The site on this HMA domain-containing protein posed a mixed chemical problem. Its helices presented nonpolar side chains among lysines and glutamates, so a binder had to cover hydrophobic surface without stranding the neighboring charges away from water. Every structure and binding effect described here was computed, not measured.

Target sequence: MESNNQNFQFKTNINCSGCVTKVTPFLNDNKGIAHWEVDTTKKDKVLTIKTDGMTEKEVIEIVQHAGFTIEPLNA

Starting antibody Fv: VH: QITLKESGPTLVKPTQTLTLTCTVSGFSLDGKMMNWIRQPPGKALEWLGVILSEYWNFYNAAFMSRLTITKDNSKNQVVLTMNNMDPVDTATYYCARTEITNGRPFIGYWGQGTLVTVSS VL: DIQMTQSPSSLSASVGDRVTITCKASQDIDDELAWYQQKPGKAPKLLIYDASSRATGVPDRFSGSGYGTDFTFTISSLQPEDIATYFCQQDFDAQYTFGQGTKLEIK

Structure prediction before any mutation:
Amino acid sequence: MESNNQNFQFKTNINCSGCVTKVTPFLNDNKGIAHWEVDTTKKDKVLTIKTDGMTEKEVIEIVQHAGFTIEPLNA
Amino acid sequence: QITLKESGPTLVKPTQTLTLTCTVSGFSLDGKMMNWIRQPPGKALEWLGVILSEYWNFYNAAFMSRLTITKDNSKNQVVLTMNNMDPVDTATYYCARTEITNGRPFIGYWGQGTLVTVSS
Amino acid sequence: DIQMTQSPSSLSASVGDRVTITCKASQDIDDELAWYQQKPGKAPKLLIYDASSRATGVPDRFSGSGYGTDFTFTISSLQPEDIATYFCQQDFDAQYTFGQGTKLEIK
Repeated sequence: MESNNQNFQFKTNINCSGCVTKVTPFLNDNKGIAHWEVDTTKKDKVLTIKTDGMTEKEVIEIVQHAGFTIEPLNA
Repeated sequence: QITLKESGPTLVKPTQTLTLTCTVSGFSLDGKMMNWIRQPPGKALEWLGVILSEYWNFYNAAFMSRLTITKDNSKNQVVLTMNNMDPVDTATYYCARTEITNGRPFIGYWGQGTLVTVSS
Repeated sequence: DIQMTQSPSSLSASVGDRVTITCKASQDIDDELAWYQQKPGKAPKLLIYDASSRATGVPDRFSGSGYGTDFTFTISSLQPEDIATYFCQQDFDAQYTFGQGTKLEIK
């Protein structure tokens, strides 16, 4: 069966260790997100995320649900 | 017009499995976070779980061993299945949609609810 | 698991009174708290989000405050139509938790 892995990058306001801690339960422990990381050292606070079957719109909904702003990096 | 309507049995015997269906109209379920919430008579609301897709869903830890939520976008249906019902599970069950305003989530659309009584 | 403890459990007041309800979280939830109104026989309606922001169309007499673990909901001048049960709800994590509710009655 072919893998449904997709890679996305987003601009976010996940700007600190406390923010990373807060978003973690929304991005962990599910079937659709294989890997994620946030580079808090850059101006744009880029979320890099590898999905397994989950769409870009669904990732956006999850991060907004956790209380953060998010938009595609190259929009 | 956005509507959510819960349907299913109103009386269930102890140990039986409850299946409730939420039928939605006025919006597409695709990309929407849908919740099941219940309220025992005279008591607090209890959040049961949320589903975005088969790849992303979360259940209340107190119920997760006997709870399943599924979503069928083509039928406009969200289904709650709850095993091993007990009289303490008697409650009004609500289907509800998460809304986001100014980047913050809340539960903004609720169904009318359906009372499920669990007794012998 | 985040627990929300609401007080009082019931309250009786006169039209025009100032009403205050409190909600305490078992851990720091920043400002991630909402207040809902539930009238008899109806589904809940959002009044306050982010601890202090009024939802669209909600009268100015409803307000909220707090940060961390201690939160307060206030009706500045009680009206007859405010008879309801009021609930707090945390949305800090993926597992929403509601307070026990405060049943408000008019004397």

Residues are numbered sequentially along each chain. Antibody residues are marked heavy or light, and all others belong to the target. Each step modified the template, the best design up to that point.

## Step 1: heavy 33 and 98

Heavy M33->A with heavy T98->D was computed to be strongly unfavorable. In the starting design, heavy M33 lay against I62 and H65, and heavy T98 also touched H65. The variant could not be placed reliably, so lost nonpolar contact and a buried carboxylate were only plausible causes. Neither change was kept.

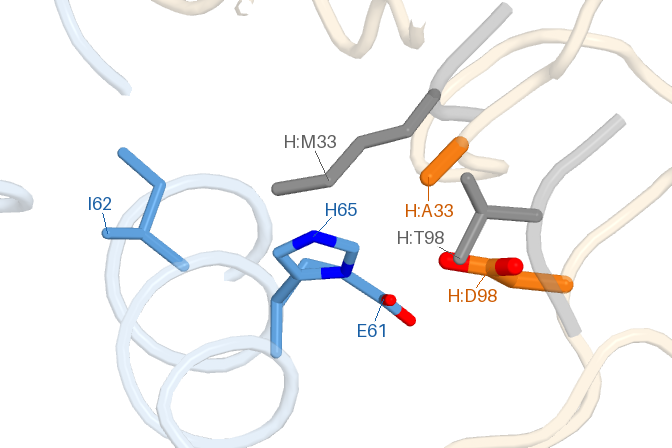
Heavy M33->A and heavy T98->D near E61, I62 and H65, with old side chains gray, new ones orange and target residues blue. The close-ups each come from a single predicted structure, whose polar contacts are dashed; the text goes by what most predictions agree on, which may be fewer bonds.

## Step 2: heavy 31 and 58

Heavy G31->Y and heavy F58->L were predicted to stabilize the complex greatly. The glycine in CDR-H1 had only grazed E61, whereas tyrosine rested on K57, E58 and E61, probably along their aliphatic stems. In CDR-H2, leucine settled against F26, where phenylalanine had merely brushed nearby residues. Heavy L52 also gained contact with E61, and light A94 with P25. Both changes entered the template, their separate contributions unresolved.

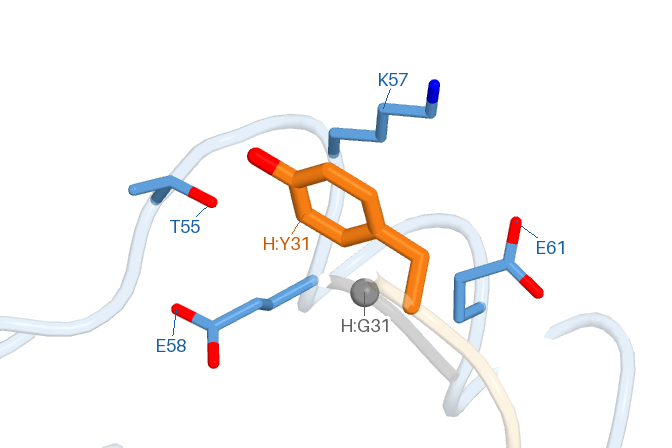
Heavy G31->Y beside T55, K57, E58 and E61.

## Step 3: heavy 31 and 58

Heavy Y31->A, paired with the reversion heavy L58->F, was computed to be unfavorable. Alanine reached only K57, while the restored phenylalanine still met F26. The hydrogen bond from heavy S53 to E58 disappeared, as did the contact of light A94 with P25. Reduced coverage of the helix may have contributed, and the step 2 template was retained.

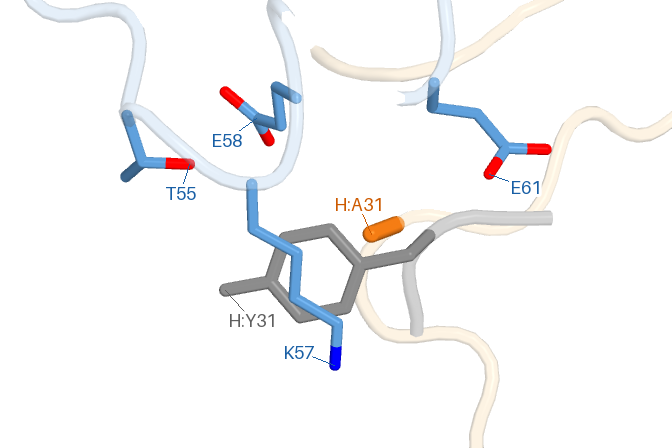
Heavy Y31->A beside T55, K57, E58 and E61.

## Step 4: heavy 31 and 56

Combining heavy Y31->G with heavy W56->F was predicted to destabilize the complex severely. Heavy W56 had hydrogen-bonded to the F26 backbone and nestled among F26, N30, M54 and I62. Phenylalanine, smaller and lacking the indole NH, kept only the packing with F26 and I62. Glycine gave up the tyrosine's packing, and the backbone bond from heavy Y55 to G32 was lost, suggesting damage at both loops.

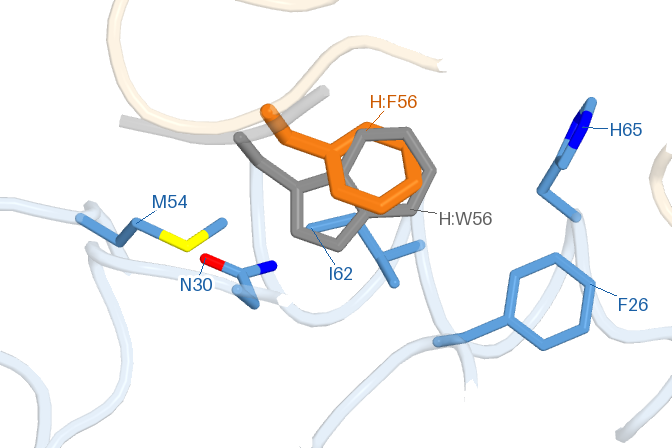
Heavy W56->F among F26, N30, M54 and I62.

## Step 5: heavy 55 and 100

Heavy Y55->T with heavy I100->L was computed to be about neutral. Threonine lost contact with G53 but preserved the main-chain hydrogen bonds to K31 and G32, which evidently needed no aromatic ring. At heavy 100, leucine turned a glancing contact with Q64 into closer packing. With no clear gain, the template stood.

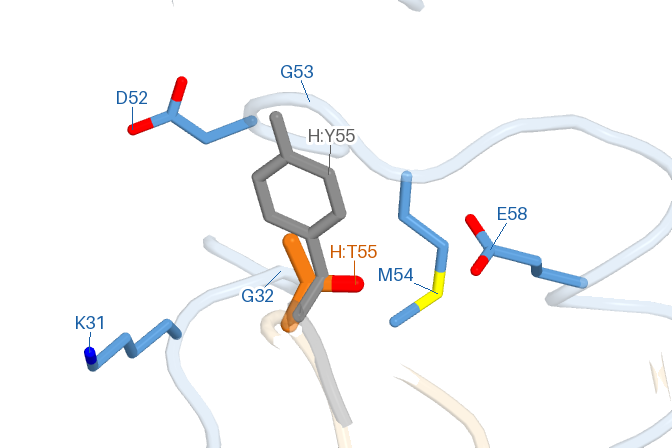
Heavy Y55->T alongside K31, G32, G53 and M54.

## Step 6: heavy 103 and 105

The CDR-H3 changes heavy G103->F and heavy P105->L were computed to be highly unfavorable. Phenylalanine reached T69, and leucine touched H65 as proline had, but packing was lost between heavy W56 and F26 and between light A94 and P25. Because glycine and proline both influence backbone shape, replacing them may have altered how the antibody sat.

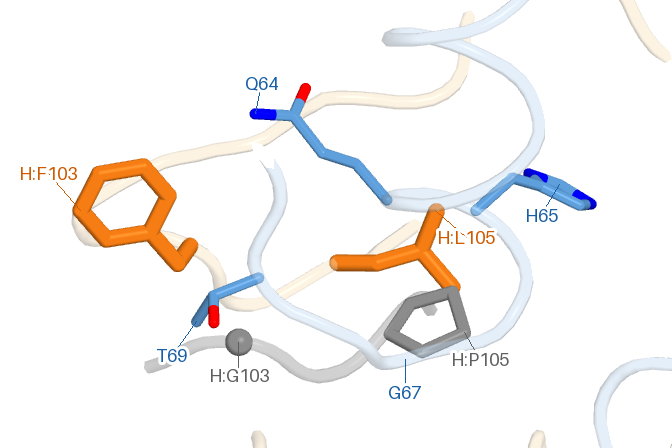
Heavy P105->L and heavy G103->F near Q64, H65, G67 and T69.

## Step 7: heavy 33 and 105

Heavy M33->D and heavy P105->N were predicted to destabilize the complex sharply. The template's methionine had covered E61, I62 and H65, with the proline also against H65. No dependable binding geometry emerged. Both replacements were polar, and an aspartate near E61 might have paid for both desolvation and charge repulsion.

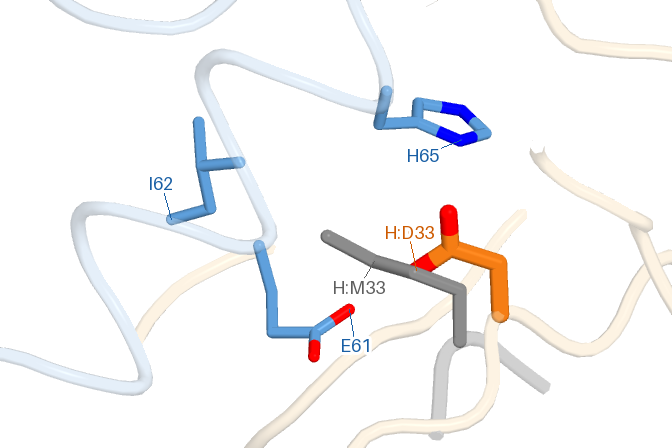
Heavy M33->D facing E61, I62 and H65.

## Step 8: heavy 50 and 98

Introducing heavy V50->Y and heavy T98->H was computed to be very unfavorable. Histidine added a hydrogen bond to H65, but light Y96 lost its own, and the new tyrosine scarcely reached F26. Heavy M33 came away from I62, and heavy L58 from F26. The two larger side chains probably crowded the space around H65.

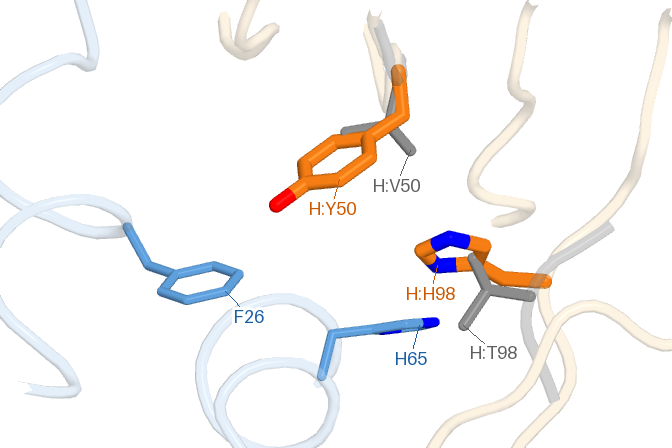
Heavy T98->H and heavy V50->Y with F26 and H65.

## Step 9: heavy 56 and 105

Together, heavy W56->L and heavy P105->R were predicted to destabilize the complex greatly. Leucine still touched F26 and I62 but lacked the backbone bond and the reach to N30 and M54. Arginine exchanged proline's packing for hydrogen bonds to the H65 and A66 backbone, while heavy M33 and heavy L52 lost helix contacts. The new polar bonds apparently could not repay the lost packing.

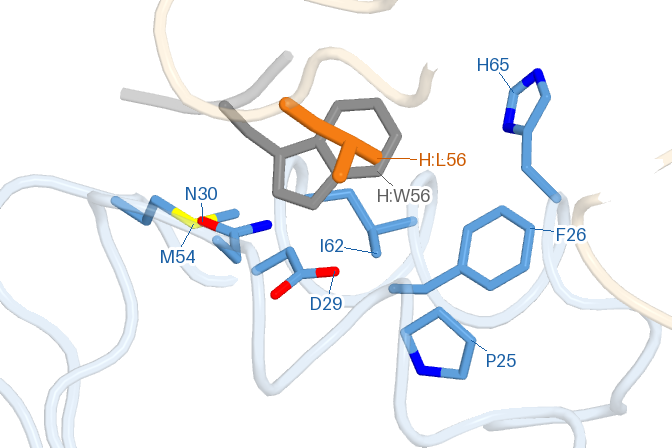
Heavy W56->L among F26, N30, M54 and I62.

## Step 10: heavy 56 and 105

Heavy W56->M with heavy P105->L was computed to be strongly unfavorable. The variant's placement was too uncertain to assign contacts. Methionine could not reproduce the indole's hydrogen bond to F26, and leucine lacked the ring that had lain on H65, suggesting that hydrophobicity alone was insufficient at this pair of positions.

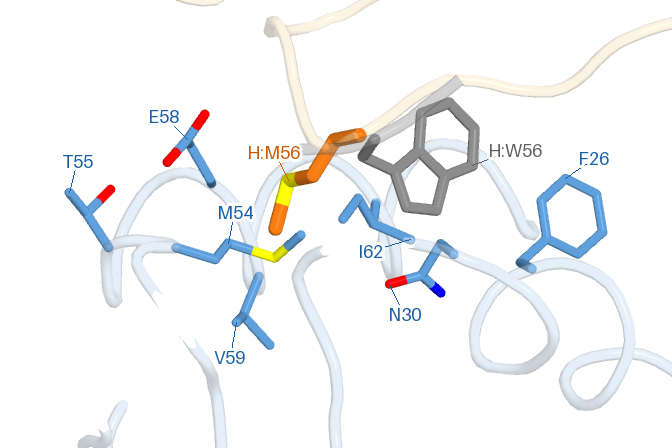
Heavy W56->M, overlaid on the template's pose, near F26, N30, M54 and I62.

## Step 11: heavy 33 and 52

The pair heavy M33->L and heavy L52->K was predicted to destabilize the complex severely. Both original residues had covered E61 and I62, and the variant yielded no trustworthy arrangement. Despite the nearby glutamates, lysine may have placed a charge over nonpolar I62, although a poor fit of the branched leucine was also possible.

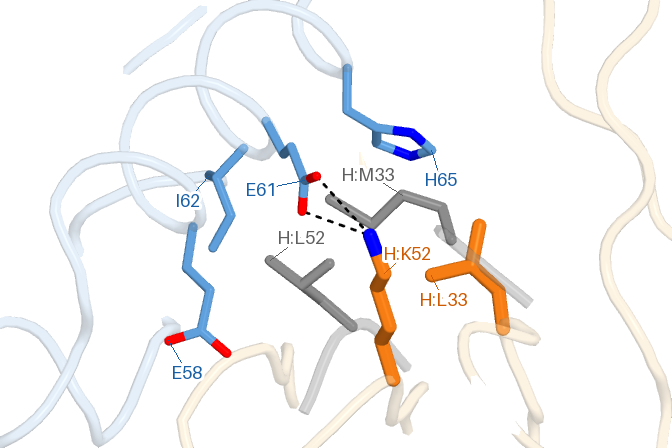
Heavy L52->K and heavy M33->L opposite E58, E61, I62 and H65.

## Step 12: heavy 98 and 105

Heavy T98->V and heavy P105->G were computed to be unfavorable. Valine maintained threonine's packing against H65, whereas glycine hardly reached that residue. Heavy L52 lost E61, though heavy N57 gained a backbone hydrogen bond with N30. Removing proline's ring plausibly cost contact and rigidity, but the lost hydroxyl could also have mattered.

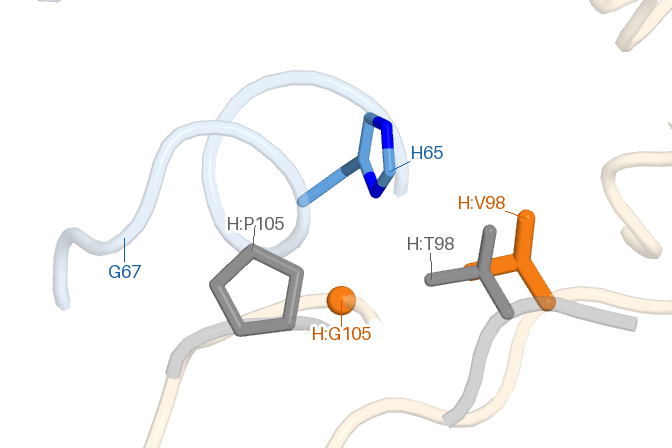
Heavy P105->G and heavy T98->V next to H65 and G67.

## Step 13: heavy 53 and light 92

Heavy S53->K with light F92->D was predicted to destabilize the complex strongly. Lysine replaced serine's hydrogen bond to E58 with a salt bridge, bonded to the G53 backbone and lay along M54 and E58. Aspartate, however, surrendered phenylalanine's packing against K22 without forming a salt bridge, and heavy L52 lost E61. Complementary charge seemed a poor substitute for those contacts.

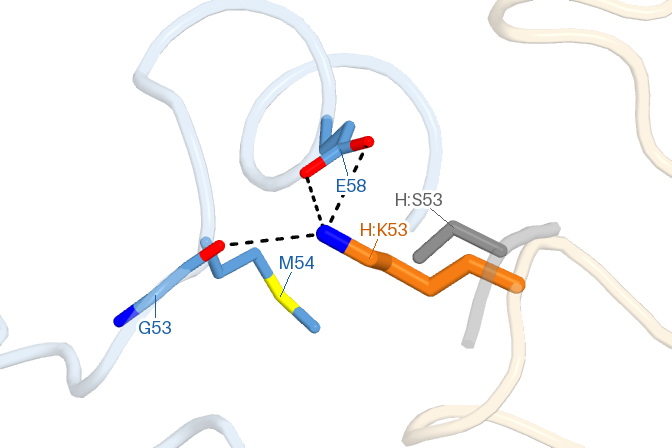
Heavy S53->K near G53, M54 and E58.

## Step 14: heavy 31 and light 96

Heavy Y31->W alongside light Y96->T was computed to be unfavorable. Tryptophan retained K57 and E58 but traded E61 for T55. The short threonine made no persistent target contact, where light Y96 had hydrogen-bonded to H65. Either difference could have caused the decline, and the step 2 design remained the template.

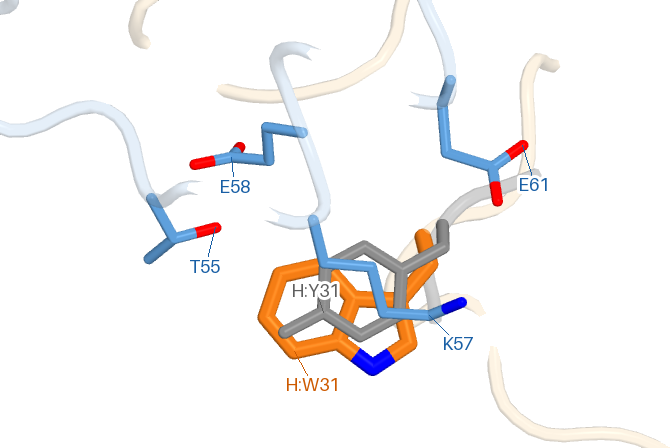
Heavy Y31->W beside T55, K57, E58 and E61.

## Step 15: heavy 53 and light 96

Heavy S53->N and light Y96->W were predicted to stabilize the complex. Asparagine preserved the hydrogen bond to E58. Tryptophan packed against H65 instead of bonding to it, and heavy T98 became the histidine's hydrogen-bond partner. Heavy R104 bonded to the G67 backbone and heavy P105 reached G67, although heavy W56 lost M54. A closer fit around H65 offered a likely explanation, but neither change was tested alone. Both were kept.

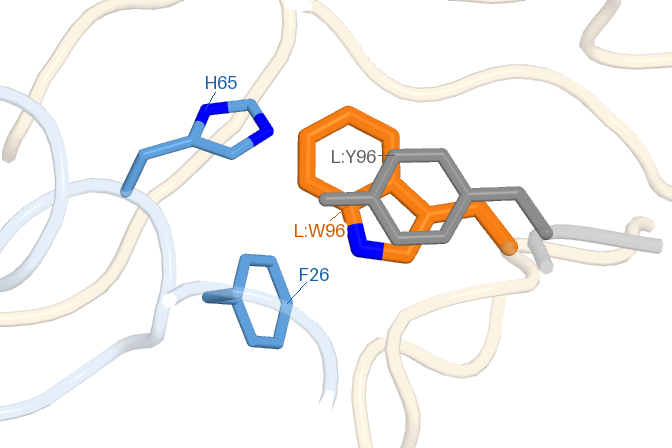
Light Y96->W with F26 and H65.

## The resulting design

The best design carried heavy G31->Y, heavy S53->N, heavy F58->L and light Y96->W, and was computed to be far more favorable than the start.

Final sequence: VH: QITLKESGPTLVKPTQTLTLTCTVSGFSLDYKMMNWIRQPPGKALEWLGVILNEYWNLYNAAFMSRLTITKDNSKNQVVLTMNNMDPVDTATYYCARTEITNGRPFIGYWGQGTLVTVSS VL: DIQMTQSPSSLSASVGDRVTITCKASQDIDDELAWYQQKPGKAPKLLIYDASSRATGVPDRFSGSGYGTDFTFTISSLQPEDIATYFCQQDFDAQWTFGQGTKLEIK

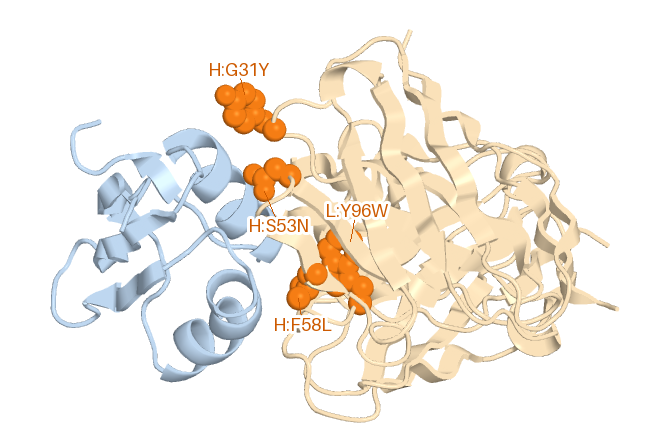
The whole final complex, with the target pale blue, the antibody pale orange and side chains differing from the start as orange spheres.

## What the target favored

The predictions favored uncharged packing along the helix from K57 to H65: tyrosine at heavy 31, methionine at heavy 33 and leucine at heavy 52, with a neutral hydrogen-bond donor at heavy 53 for E58. H65 was best accommodated by a small threonine at heavy 98, proline at heavy 105 and a large aromatic at light 96. Around F26, the preferred design had tryptophan at heavy 56, supplying both bulk and a hydrogen bond, and leucine at heavy 58. K22 was met by an aromatic ring at light 92 and a salt bridge from light E32. Heavy 55 bonded through its backbone and appeared to tolerate a smaller side chain.

Because changes came in pairs, these individual preferences remained inferences. The predictions argued against replacing packing residues with charged ones, crowding heavy 50 and 98, and giving up heavy W56 or heavy P105. Extra hydrogen bonds or salt bridges did not by themselves signal a better design.